The target is a phage protein from Ligilactobacillus, with this sequence: MDWEKFFKDVMNWMNAANIMLKNYPIDSAEYWKWVIDTTGRIEKRYDGHPLVVGIMVAIIRYQDEIAQDMIAKKESENAGVGV

Its site is mostly helical, mixing hydrophobic side chains with acidic and basic ones. The binder is an antibody Fv.

Starting design: VH: QVQLVQSGAEVKKPGSSVKVSCKASGGTYGFYFIGWVRQAPGQGLEWVGSVFAPLEMTNYARKFQGRVTITADKSSNIAYMELTSLRFEDTAVYYCARGDVASSDDDDDDDDDYEEVWGQGTTVTVSS VL: QSALTQPPSASGSPGQSVTISCTGTYNGAGRSFFESWYQQHAGKVPKLMIFEANKRPSGVPDRFSGSKSGNTASLTVSGLQAEDEADYYCSSITYPRPIMVFGGGTKLTVL

In silico complex, binder last:
């Protein structure tokens, strides 16, 4: 297991995510297709190594939390303020 | 190459429960959804719910909320759908389906490598 | 019900093109979504023909194409062949926590 290569892949992923988010909101289908595809490619590259999977899952969970907060905020602004 | 094999046909009485299994064979690690879709005789496709297997995050169609539980066993590569309080209208073929990223390191200008695999279906008959 | 609406049937002669429409709302709680198309032959499991509105999985002939405009997605089958006779379903899926919807299906008859 080449841990240096793996963590470089994670760092490159995070940098690419910042670029993607400039063009696609975190709650968009385009962003999430990219997230699932690219994190899945990393998992396959390392043959489903349990620690690799655990780290990539943590990244996905973090992204989901931010997206859910954004969705909830948008729904509150659309419904609550207009009363 | 992932294949999905579902449990066998079930005949159930109204008010009982059914639990259908969906076992993946081949490489099953990764970040994918297992979706459950049913088809009543002569009818169209209807989404029941899904689970994001690595996180066990579930979502259910409103129609099934409160009656369905979808789980995935991380160690065995088996997903389950349990439907309770069965009614005659629940008679259908129940499919599991999974989308997956087909290739790693082979970057190219092709469209996304997306493979979607369906189980063979499990016939559930609700009959008195 | 927030359903996708398809015509119940469509038909064409061999070699012609047929377009099946799918109309619905794209407003699943302020999130964007992707459309897909499925082919189902009688007694068989559904097969994904189009995903992300206009992309083909590996192995699907390029005479199957998808597009969308506004609230309408379209599947076009060109160079119609007898084997294309099947039911066709559109679907939509949101992210990151999916909600999925299917249209009622279109029975395509090859005359």
């Amino acid at each position: 297991m080449d841990w240096e290569k793996f963590f470089k892949d994670v760092m490159n992923w995070m940098n690419a995510a910042n670029i993607m988010l400039k063009n696609y909101p975190i709650d968009s289908a385009e962003y999430w297709k990219w997230v699932i595809d690219t994190t899945g490619r990393i998992e396959k590259r390392y043959d489903g190594h349990p620690l690799v999977v655990g780290i990539m899952v943590a990244i996905i969970r973090y992204q989901d939390e931010i997206a859910q907060d954004m969705i909830a905020k948008k729904e509150s602004e659309n419904a609550g303020v207009g009363v | 190459q992932v294949q999905l094999v579902q449990s066998g046909a079930e005949v159930k009485k109204p008010g009982s429960s059914v639990k259908v299994s969906c076992k993946a064979s081949g490489g099953t690690y990764g970040f994918y959804f297992i979706g459950w879709v049913r088809q009543a005789p002569g009818q169209g496709l209807e989404w029941v719910g899904s689970v994001f297997a690595p996180l066990e995050m579930t979502n259910y169609a409103r129609k099934f909320q409160g009656r369905v539980t979808i789980t995935a066993d991380k160690s065995s590569n088996i997903a389950y759908m349990e439907l309770t309080s069965l009614r005659f209208e629940d008679t259908a073929v129940y499919y599991c389906a999974r989308g997956d990223v087909a290739s790693s390191d082979d970057d190219d200008d092709d469209d996304d490598d997306y493979e979607e695999v369906w189980g063979q279906g499990t016939t559930v008959t609700v009959s008195s | 019900q927030s359903a996708l609406t398809q015509p119940p049937s469509a038909s064409g002669s061999p070699g012609q093109s047929v377009t099946i429409s799918c109309t619905g709302t794209y407003n699943g709680a302020g999130r964007s979504f992707f459309e897909s198309w499925y082919q189902q032959h009688a007694g068989k499991v559904p097969k994904l023909m189009i995903f992300e509105a206009n992309k083909r999985p590996s192995g699907v002939p390029d005479r199957f194409s998808g597009s969308k405009s506004g609230n309408t997605a379209s599947l076009t089958v060109s160079g119609l062949q007898a084997e294309d006779e099947a039911d066709y379903y559109c679907s939509s899926i949101t992210y990151p926590r999916p909600i999925m919807v299917f249209g009622g299906g279109t029975k395509l008859t090859v005359l």

Residues are numbered sequentially along each chain, not by an antibody scheme. The structures are computed rather than measured, so every effect on binding is a prediction. Each variant is compared with the baseline, the best design so far, and its swaps carry forward only if it becomes the new baseline.

## Light-chain R31S

Problem: Light-chain R31, in CDR-L1, rests against target I71. What happens when it shrinks to serine?

Solution: Computed binding holds steady, and the baseline stays. Serine makes no lasting contact, while light-chain A29 reaches target E75 and heavy-chain A102 meets target G40. Such adjustments may offset the loss.

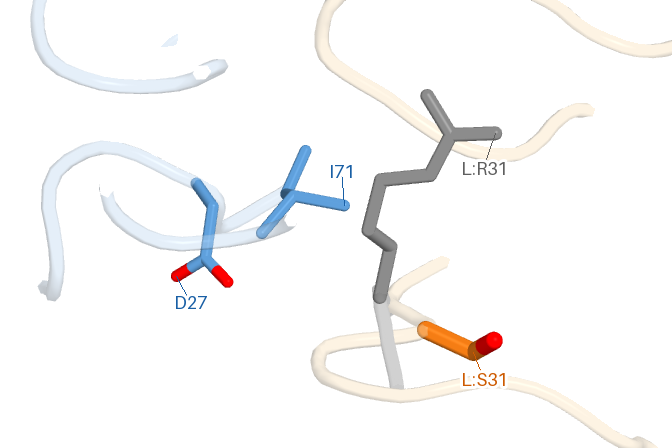
Light-chain R31S near target D27 and I71, with the old side chain gray, the new one orange and target residues blue. These views use one predicted model apiece and draw its polar contacts as dashes; only those that persist from model to model count as bonds in the text.

## Light-chain S32G

Problem: Light-chain S32, in CDR-L1, hydrogen-bonds to the backbone of target A29. How does glycine fare?

Solution: There is little change in computed binding, so serine remains. Glycine only grazes target D27 and A29, suggesting that the hydrogen bond adds little.

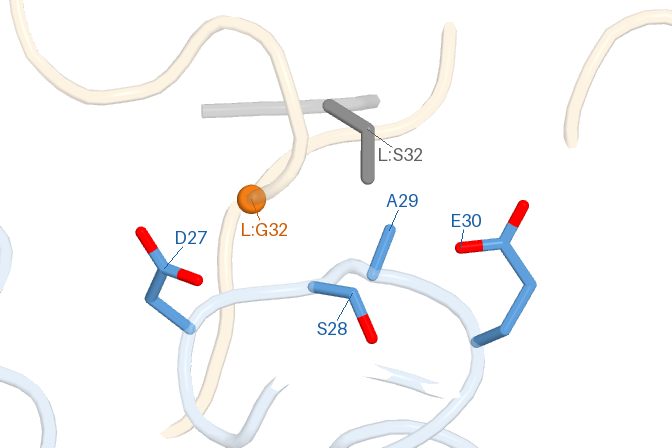
Light-chain S32G beside target D27, S28, A29 and E30.

## Light-chain R97S

Problem: Light-chain R97, in CDR-L3, forms a salt bridge with target D64 and lies against target Q68. What does serine do here?

Solution: Computed binding goes down sharply, and the swap is dropped. The variant cannot be placed reliably on the target. Serine lacks arginine's charge and reach, which probably help anchor the loop.

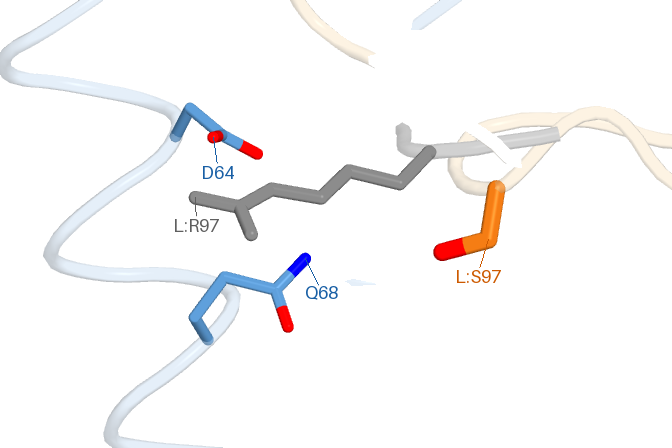
Light-chain R97S with target D64 and Q68.

## Heavy-chain G30S

Problem: Heavy-chain G30, in CDR-H1, hydrogen-bonds through its backbone to target E43. What follows from giving it a serine side chain?

Solution: Computed binding goes up, making this the baseline. Serine keeps the backbone bond, adds a side-chain hydrogen bond to target E43 and touches target V53. These contacts may help, as may replacing a flexible glycine.

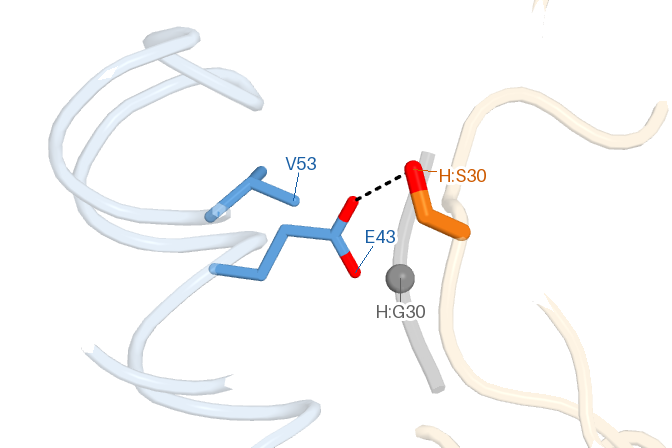
Heavy-chain G30S with target E43 and V53.

## Heavy-chain S30K

Problem: Heavy-chain S30 now holds target E43 by backbone and side chain, and touches target V53. How does lysine compare?

Solution: Computed binding stays level, and serine is retained. Lysine keeps the backbone bond and lies along target E43, without serine's other contacts. Its positive charge may compensate, or both residues may simply steady the loop better than glycine.

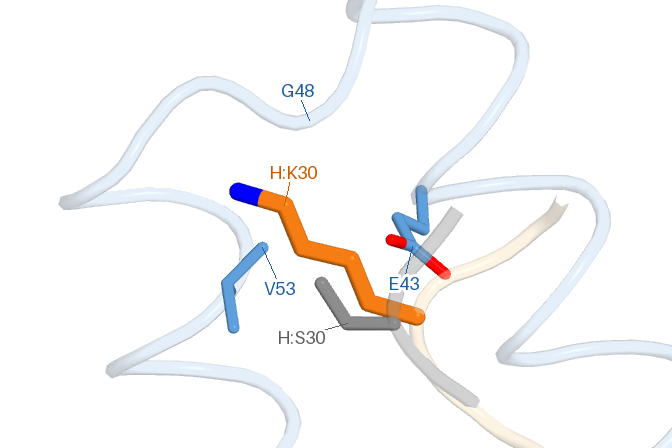
Heavy-chain S30K near target E43, G48 and V53.

## Light-chain R31K + F34L

Problem: In the baseline's CDR-L1, light-chain R31 grazes target D27, and light-chain F34 covers target A29, E30 and K33. What comes of swapping in lysine and leucine, respectively?

Solution: The pair leaves computed binding much the same and is not kept. Lysine finds no stable partner, while leucine still meets target A29 and K33. A smaller hydrophobic group may suffice there, though neither swap is tested alone.

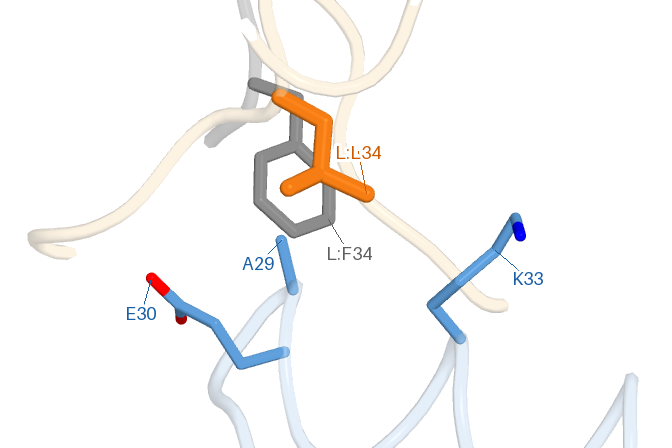
Light-chain F34L with target A29, E30 and K33.

## Light-chain Y95N

Problem: Light-chain Y95, in CDR-L3, sits against target A29, W32 and I36. What is the effect of a small, polar asparagine?

Solution: Computed binding hardly moves, and tyrosine stays. Asparagine only skims target D27, S28 and A29, and light-chain P96 parts from target W32. The contacts do not explain why these losses cost so little.

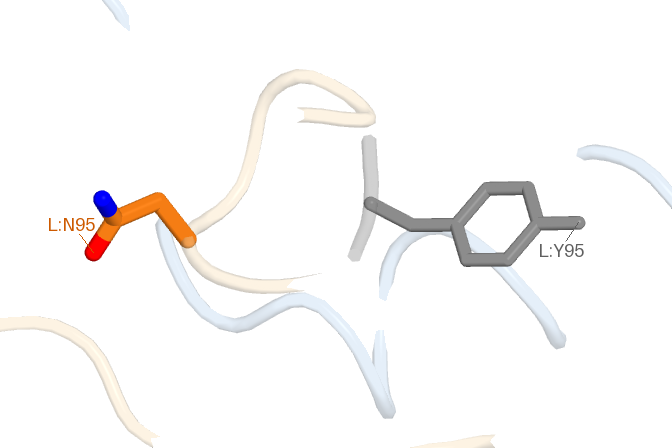
Light-chain Y95N, with the old binder laid onto the new pose and no target residue close enough to draw.

## Heavy-chain Y29N

Problem: Heavy-chain Y29, in CDR-H1, leans on target E43 and K44. How does asparagine fare in its place?

Solution: Computed binding is essentially unchanged, so the baseline stands. Asparagine hydrogen-bonds to target K44, perhaps an even trade for the ring's packing.

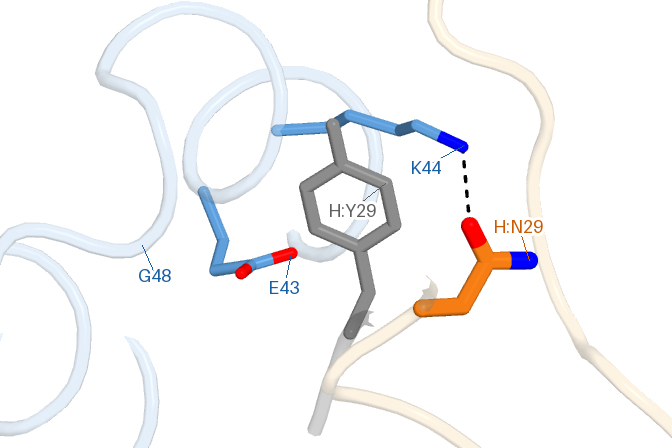
Heavy-chain Y29N near target E43, K44 and G48.

## Heavy-chain Y29S

Problem: Heavy-chain Y29 still rests on target E43 and K44. What if it becomes serine?

Solution: This time computed binding goes up, and the swap joins the baseline. Serine only brushes target E43, while light-chain P96 gains contact with target I71 and some packing elsewhere is lost. The contacts offer no clear explanation. A side chain smaller than either tyrosine or asparagine may let the binder settle differently.

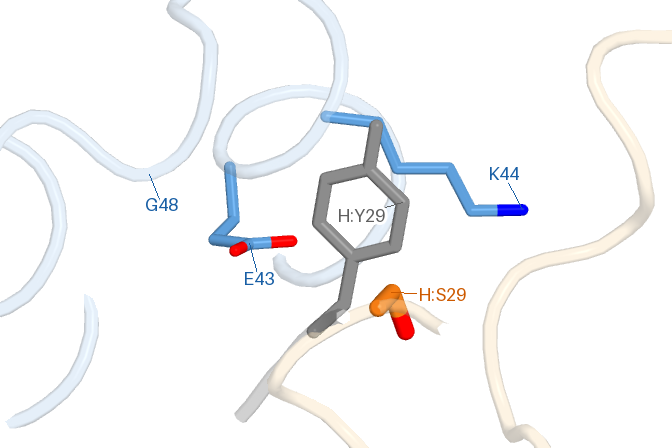
Heavy-chain Y29S near target E43, K44 and G48.

## Heavy-chain F31Y

Problem: Heavy-chain F31, in CDR-H1, nestles among target T39, G40, E43 and I60. What does tyrosine's added hydroxyl do?

Solution: Computed binding goes down a long way, and the variant is set aside. Tyrosine hydrogen-bonds to target T39 and touches target I36, but leaves target I60. The new bond probably cannot repay the cost of fitting a polar group into a largely hydrophobic spot.

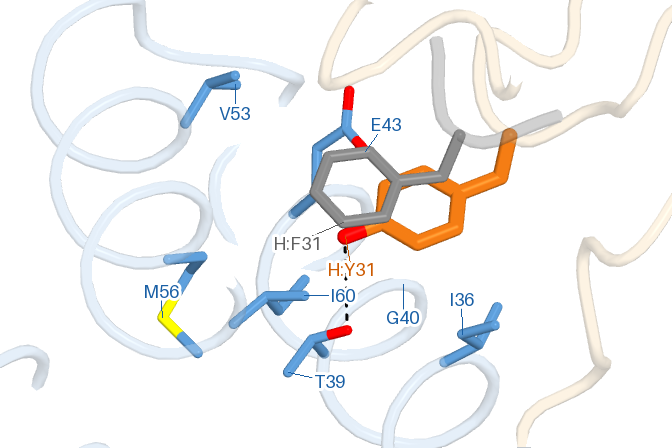
Heavy-chain F31Y among target I36, T39, G40, E43 and I60.

## Light-chain R97S on the current baseline

Problem: With heavy-chain Y29S + G30S in place, light-chain R97 still pairs with target D64 and touches target Q68. How does serine fare in this setting?

Solution: Again computed binding goes down steeply, so arginine stays. No dependable pose emerges, suggesting that the CDR-H1 swaps cannot stand in for this anchor.

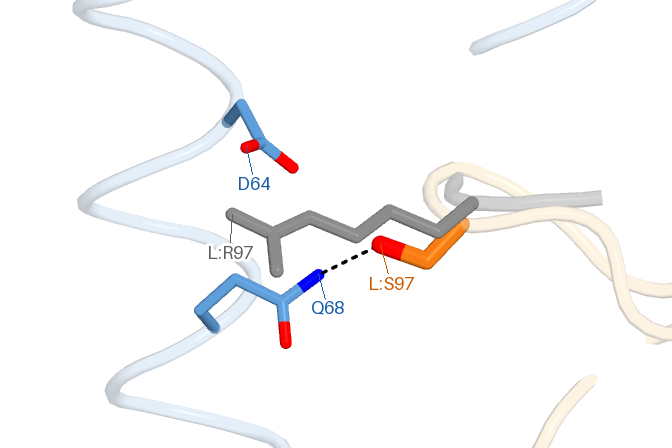
Light-chain R97S beside target D64 and Q68.

## Heavy-chain F33L

Problem: Heavy-chain F33, in CDR-H1, touches target I36. What happens with leucine, another hydrophobic residue?

Solution: Computed binding goes down, and the swap is discarded. Leucine makes no lasting contact, and light-chain P96 loses target I71. The shorter side chain probably cannot span the gap to target I36.

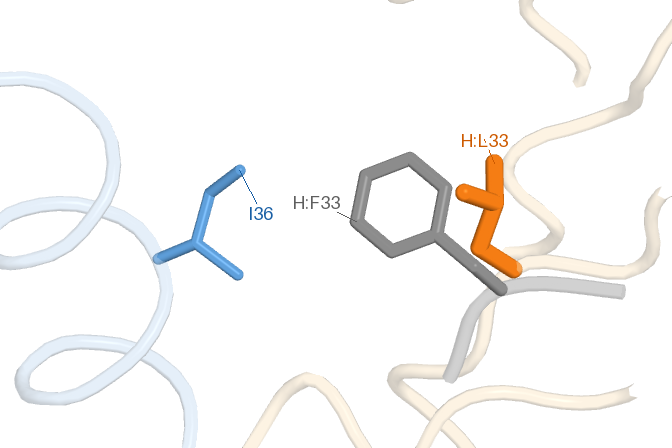
Heavy-chain F33L with target I36.

## Heavy-chain S103W + light-chain R31H

Problem: Neither heavy-chain S103, in CDR-H3, nor light-chain R31 has a steady target contact in this baseline. What do tryptophan and histidine, respectively, bring?

Solution: With both swaps, computed binding goes down, and neither is kept. Tryptophan lies across target D37, G40, R41 and K44, and histidine meets target I71. Meanwhile heavy-chain L55 loses its backbone hydrogen bond to target R61, heavy-chain V101 leaves target I36, and light-chain P96 leaves target I71. Covering charged residues with a bulky ring may be costly, but either swap could be responsible.

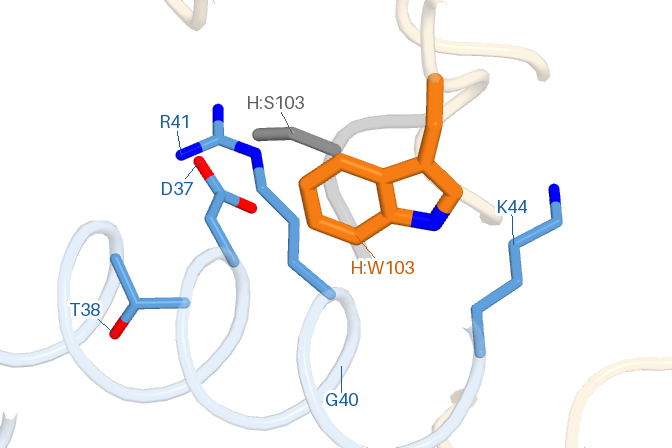
Heavy-chain S103W near target D37, G40, R41 and K44, with the old binder laid onto the new pose.

## Light-chain R97K

Problem: Light-chain R97 bridges to target D64 and rests on target Q68. How does lysine, also positive, compare?

Solution: Computed binding goes down heavily, leaving the baseline as it is. As with serine, the pose is uncertain. Charge alone seems insufficient, and arginine's longer reach and flat, hydrogen-bonding guanidinium group probably matter.

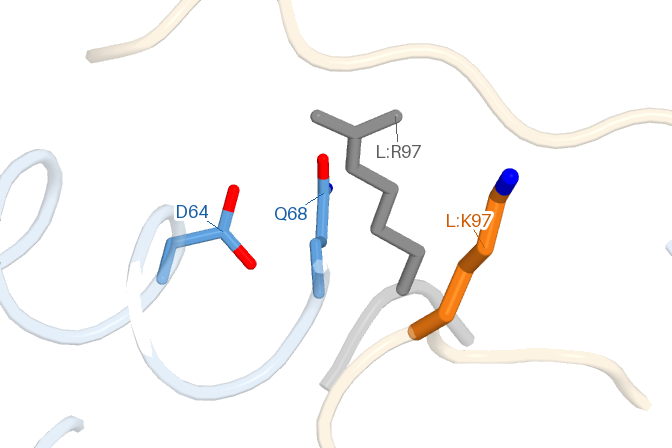
Light-chain R97K with target D64 and Q68.

## Heavy-chain F31M + M57R

Problem: Heavy-chain F31 contacts target T39, G40, E43 and I60, while heavy-chain M57, in CDR-H2, just reaches target D64. What results when they become methionine and arginine?

Solution: Computed binding goes up, and both swaps enter the baseline. Methionine keeps target T39, G40 and I60, and arginine forms a salt bridge with target D64. Heavy-chain F52 also gains target I60, although heavy-chain L55 loses its backbone bond to target R61. Flexible nonpolar packing and a new charge pair are both plausible contributors, but their shares cannot be separated.

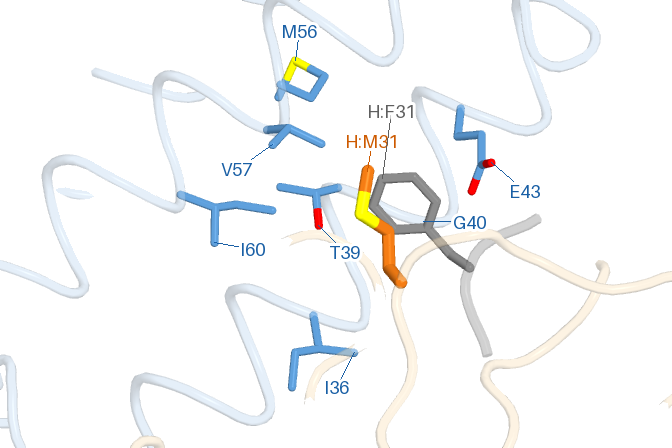
Heavy-chain F31M among target T39, G40, E43 and I60.

## Heavy-chain Y114Q + light-chain T94S + P96F

Problem: Heavy-chain Y114, in CDR-H3, has no lasting target contact. In CDR-L3, light-chain T94 grazes target A29, and light-chain P96 sits against target D27, W32, A67 and I71. What do glutamine, serine and phenylalanine at these positions do together?

Solution: The variant becomes the baseline, as computed binding goes up. Phenylalanine keeps proline's partners, while glutamine and serine make no steady contact. Heavy-chain F52 gains target W32 and heavy-chain P54 gains target I60, but heavy-chain F33 leaves target I36 and light-chain S32 loses its hydrogen bonds to the target. The larger ring may fill its mostly hydrophobic patch better, though no variant isolates it.

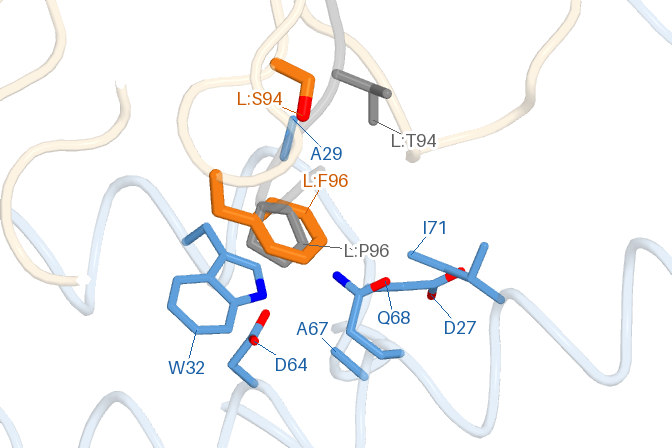
Light-chain T94S + P96F near target D27, A29, W32, A67 and I71.

## Heavy-chain M31L

Problem: Heavy-chain M31 fits against target T39, G40 and I60. How does similarly sized leucine fare?

Solution: Computed binding goes down by a wide margin, so methionine stays. Leucine touches target T39 and I60 but not G40, and heavy-chain F52 and P54 lose their newest contacts. Shape probably matters as well as hydrophobicity: branched leucine may fit poorly where flexible methionine or flat phenylalanine can lie close to the helix.

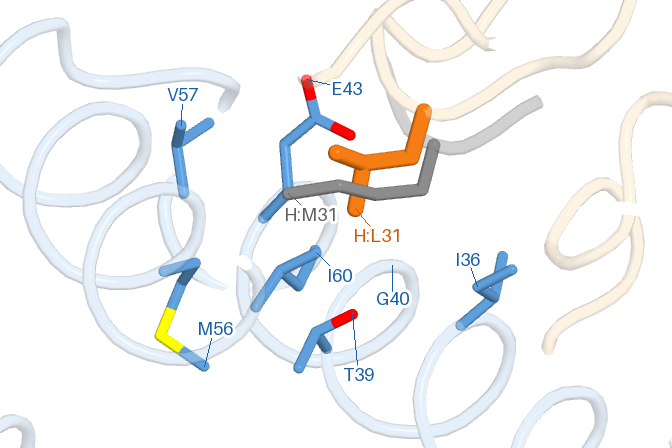
Heavy-chain M31L among target T39, G40, E43 and I60.

## Heavy-chain D107E

Problem: Heavy-chain D107, in CDR-H3, has no stable partner on the target. What does lengthening it to glutamate do?

Solution: Computed binding remains about the same, and the swap is not adopted. Glutamate also finds no partner, though light-chain R31 gains contact with target E30. Keeping the same charge outside the interface probably disturbs little.

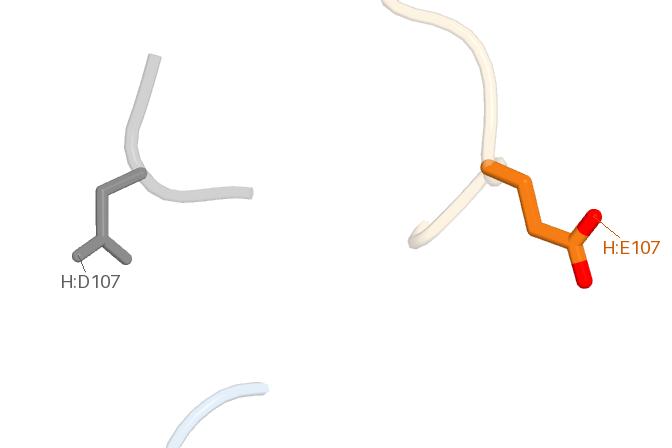
Heavy-chain D107E, with the old binder laid onto the new pose and no target residue near enough to draw.

## What this target wants

The best design carries heavy-chain Y29S + G30S + F31M + M57R + Y114Q and light-chain T94S + P96F. Its computed binding is far above that of the starting design, and its interface is modeled with confidence.

Final design: VH: QVQLVQSGAEVKKPGSSVKVSCKASGGTSSMYFIGWVRQAPGQGLEWVGSVFAPLERTNYARKFQGRVTITADKSSNIAYMELTSLRFEDTAVYYCARGDVASSDDDDDDDDDQEEVWGQGTTVTVSS VL: QSALTQPPSASGSPGQSVTISCTGTYNGAGRSFFESWYQQHAGKVPKLMIFEANKRPSGVPDRFSGSKSGNTASLTVSGLQAEDEADYYCSSISYFRPIMVFGGGTKLTVL

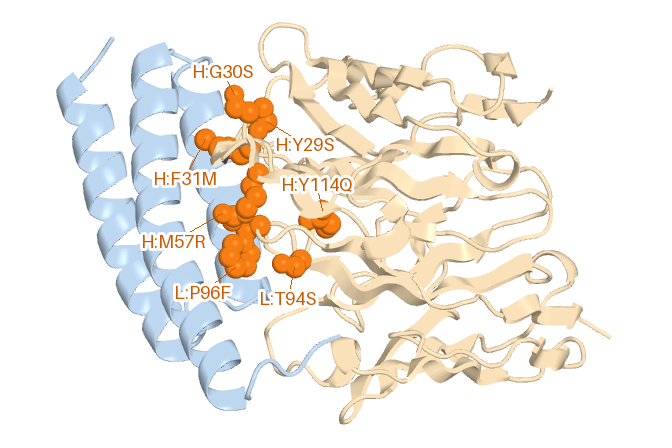
The whole final complex, with the target pale blue, the binder pale orange and side chains that differ from the start as orange spheres.

The predictions favor nonpolar packing across target W32, I36, I60, A67 and I71, supplied by heavy-chain M31, F52, P54 and L55 and light-chain Y95 and F96. Heavy-chain position 31 is especially selective: methionine or phenylalanine suits it, while tyrosine and leucine do not. Heavy-chain position 33 favors phenylalanine over leucine where tested, although its contact later disappears.

Around this core, the models favor polar and charged partners. Small serines at heavy-chain positions 29 and 30 hydrogen-bond to target E43, heavy-chain R57 pairs with target D64, and light-chain E52 pairs with target K33. Light-chain position 97 strongly favors arginine, though its swaps all precede heavy-chain M57R, and in the final model it rests on target I71 instead of bridging to target D64.

Light-chain positions 32, 34 and 95 and heavy-chain position 107 tolerate the swaps tried. The predictions argue against serine or lysine at light-chain position 97, against a hydroxyl-bearing ring or leucine's branch at heavy-chain position 31, and against assuming that a swap helps merely because it adds contacts.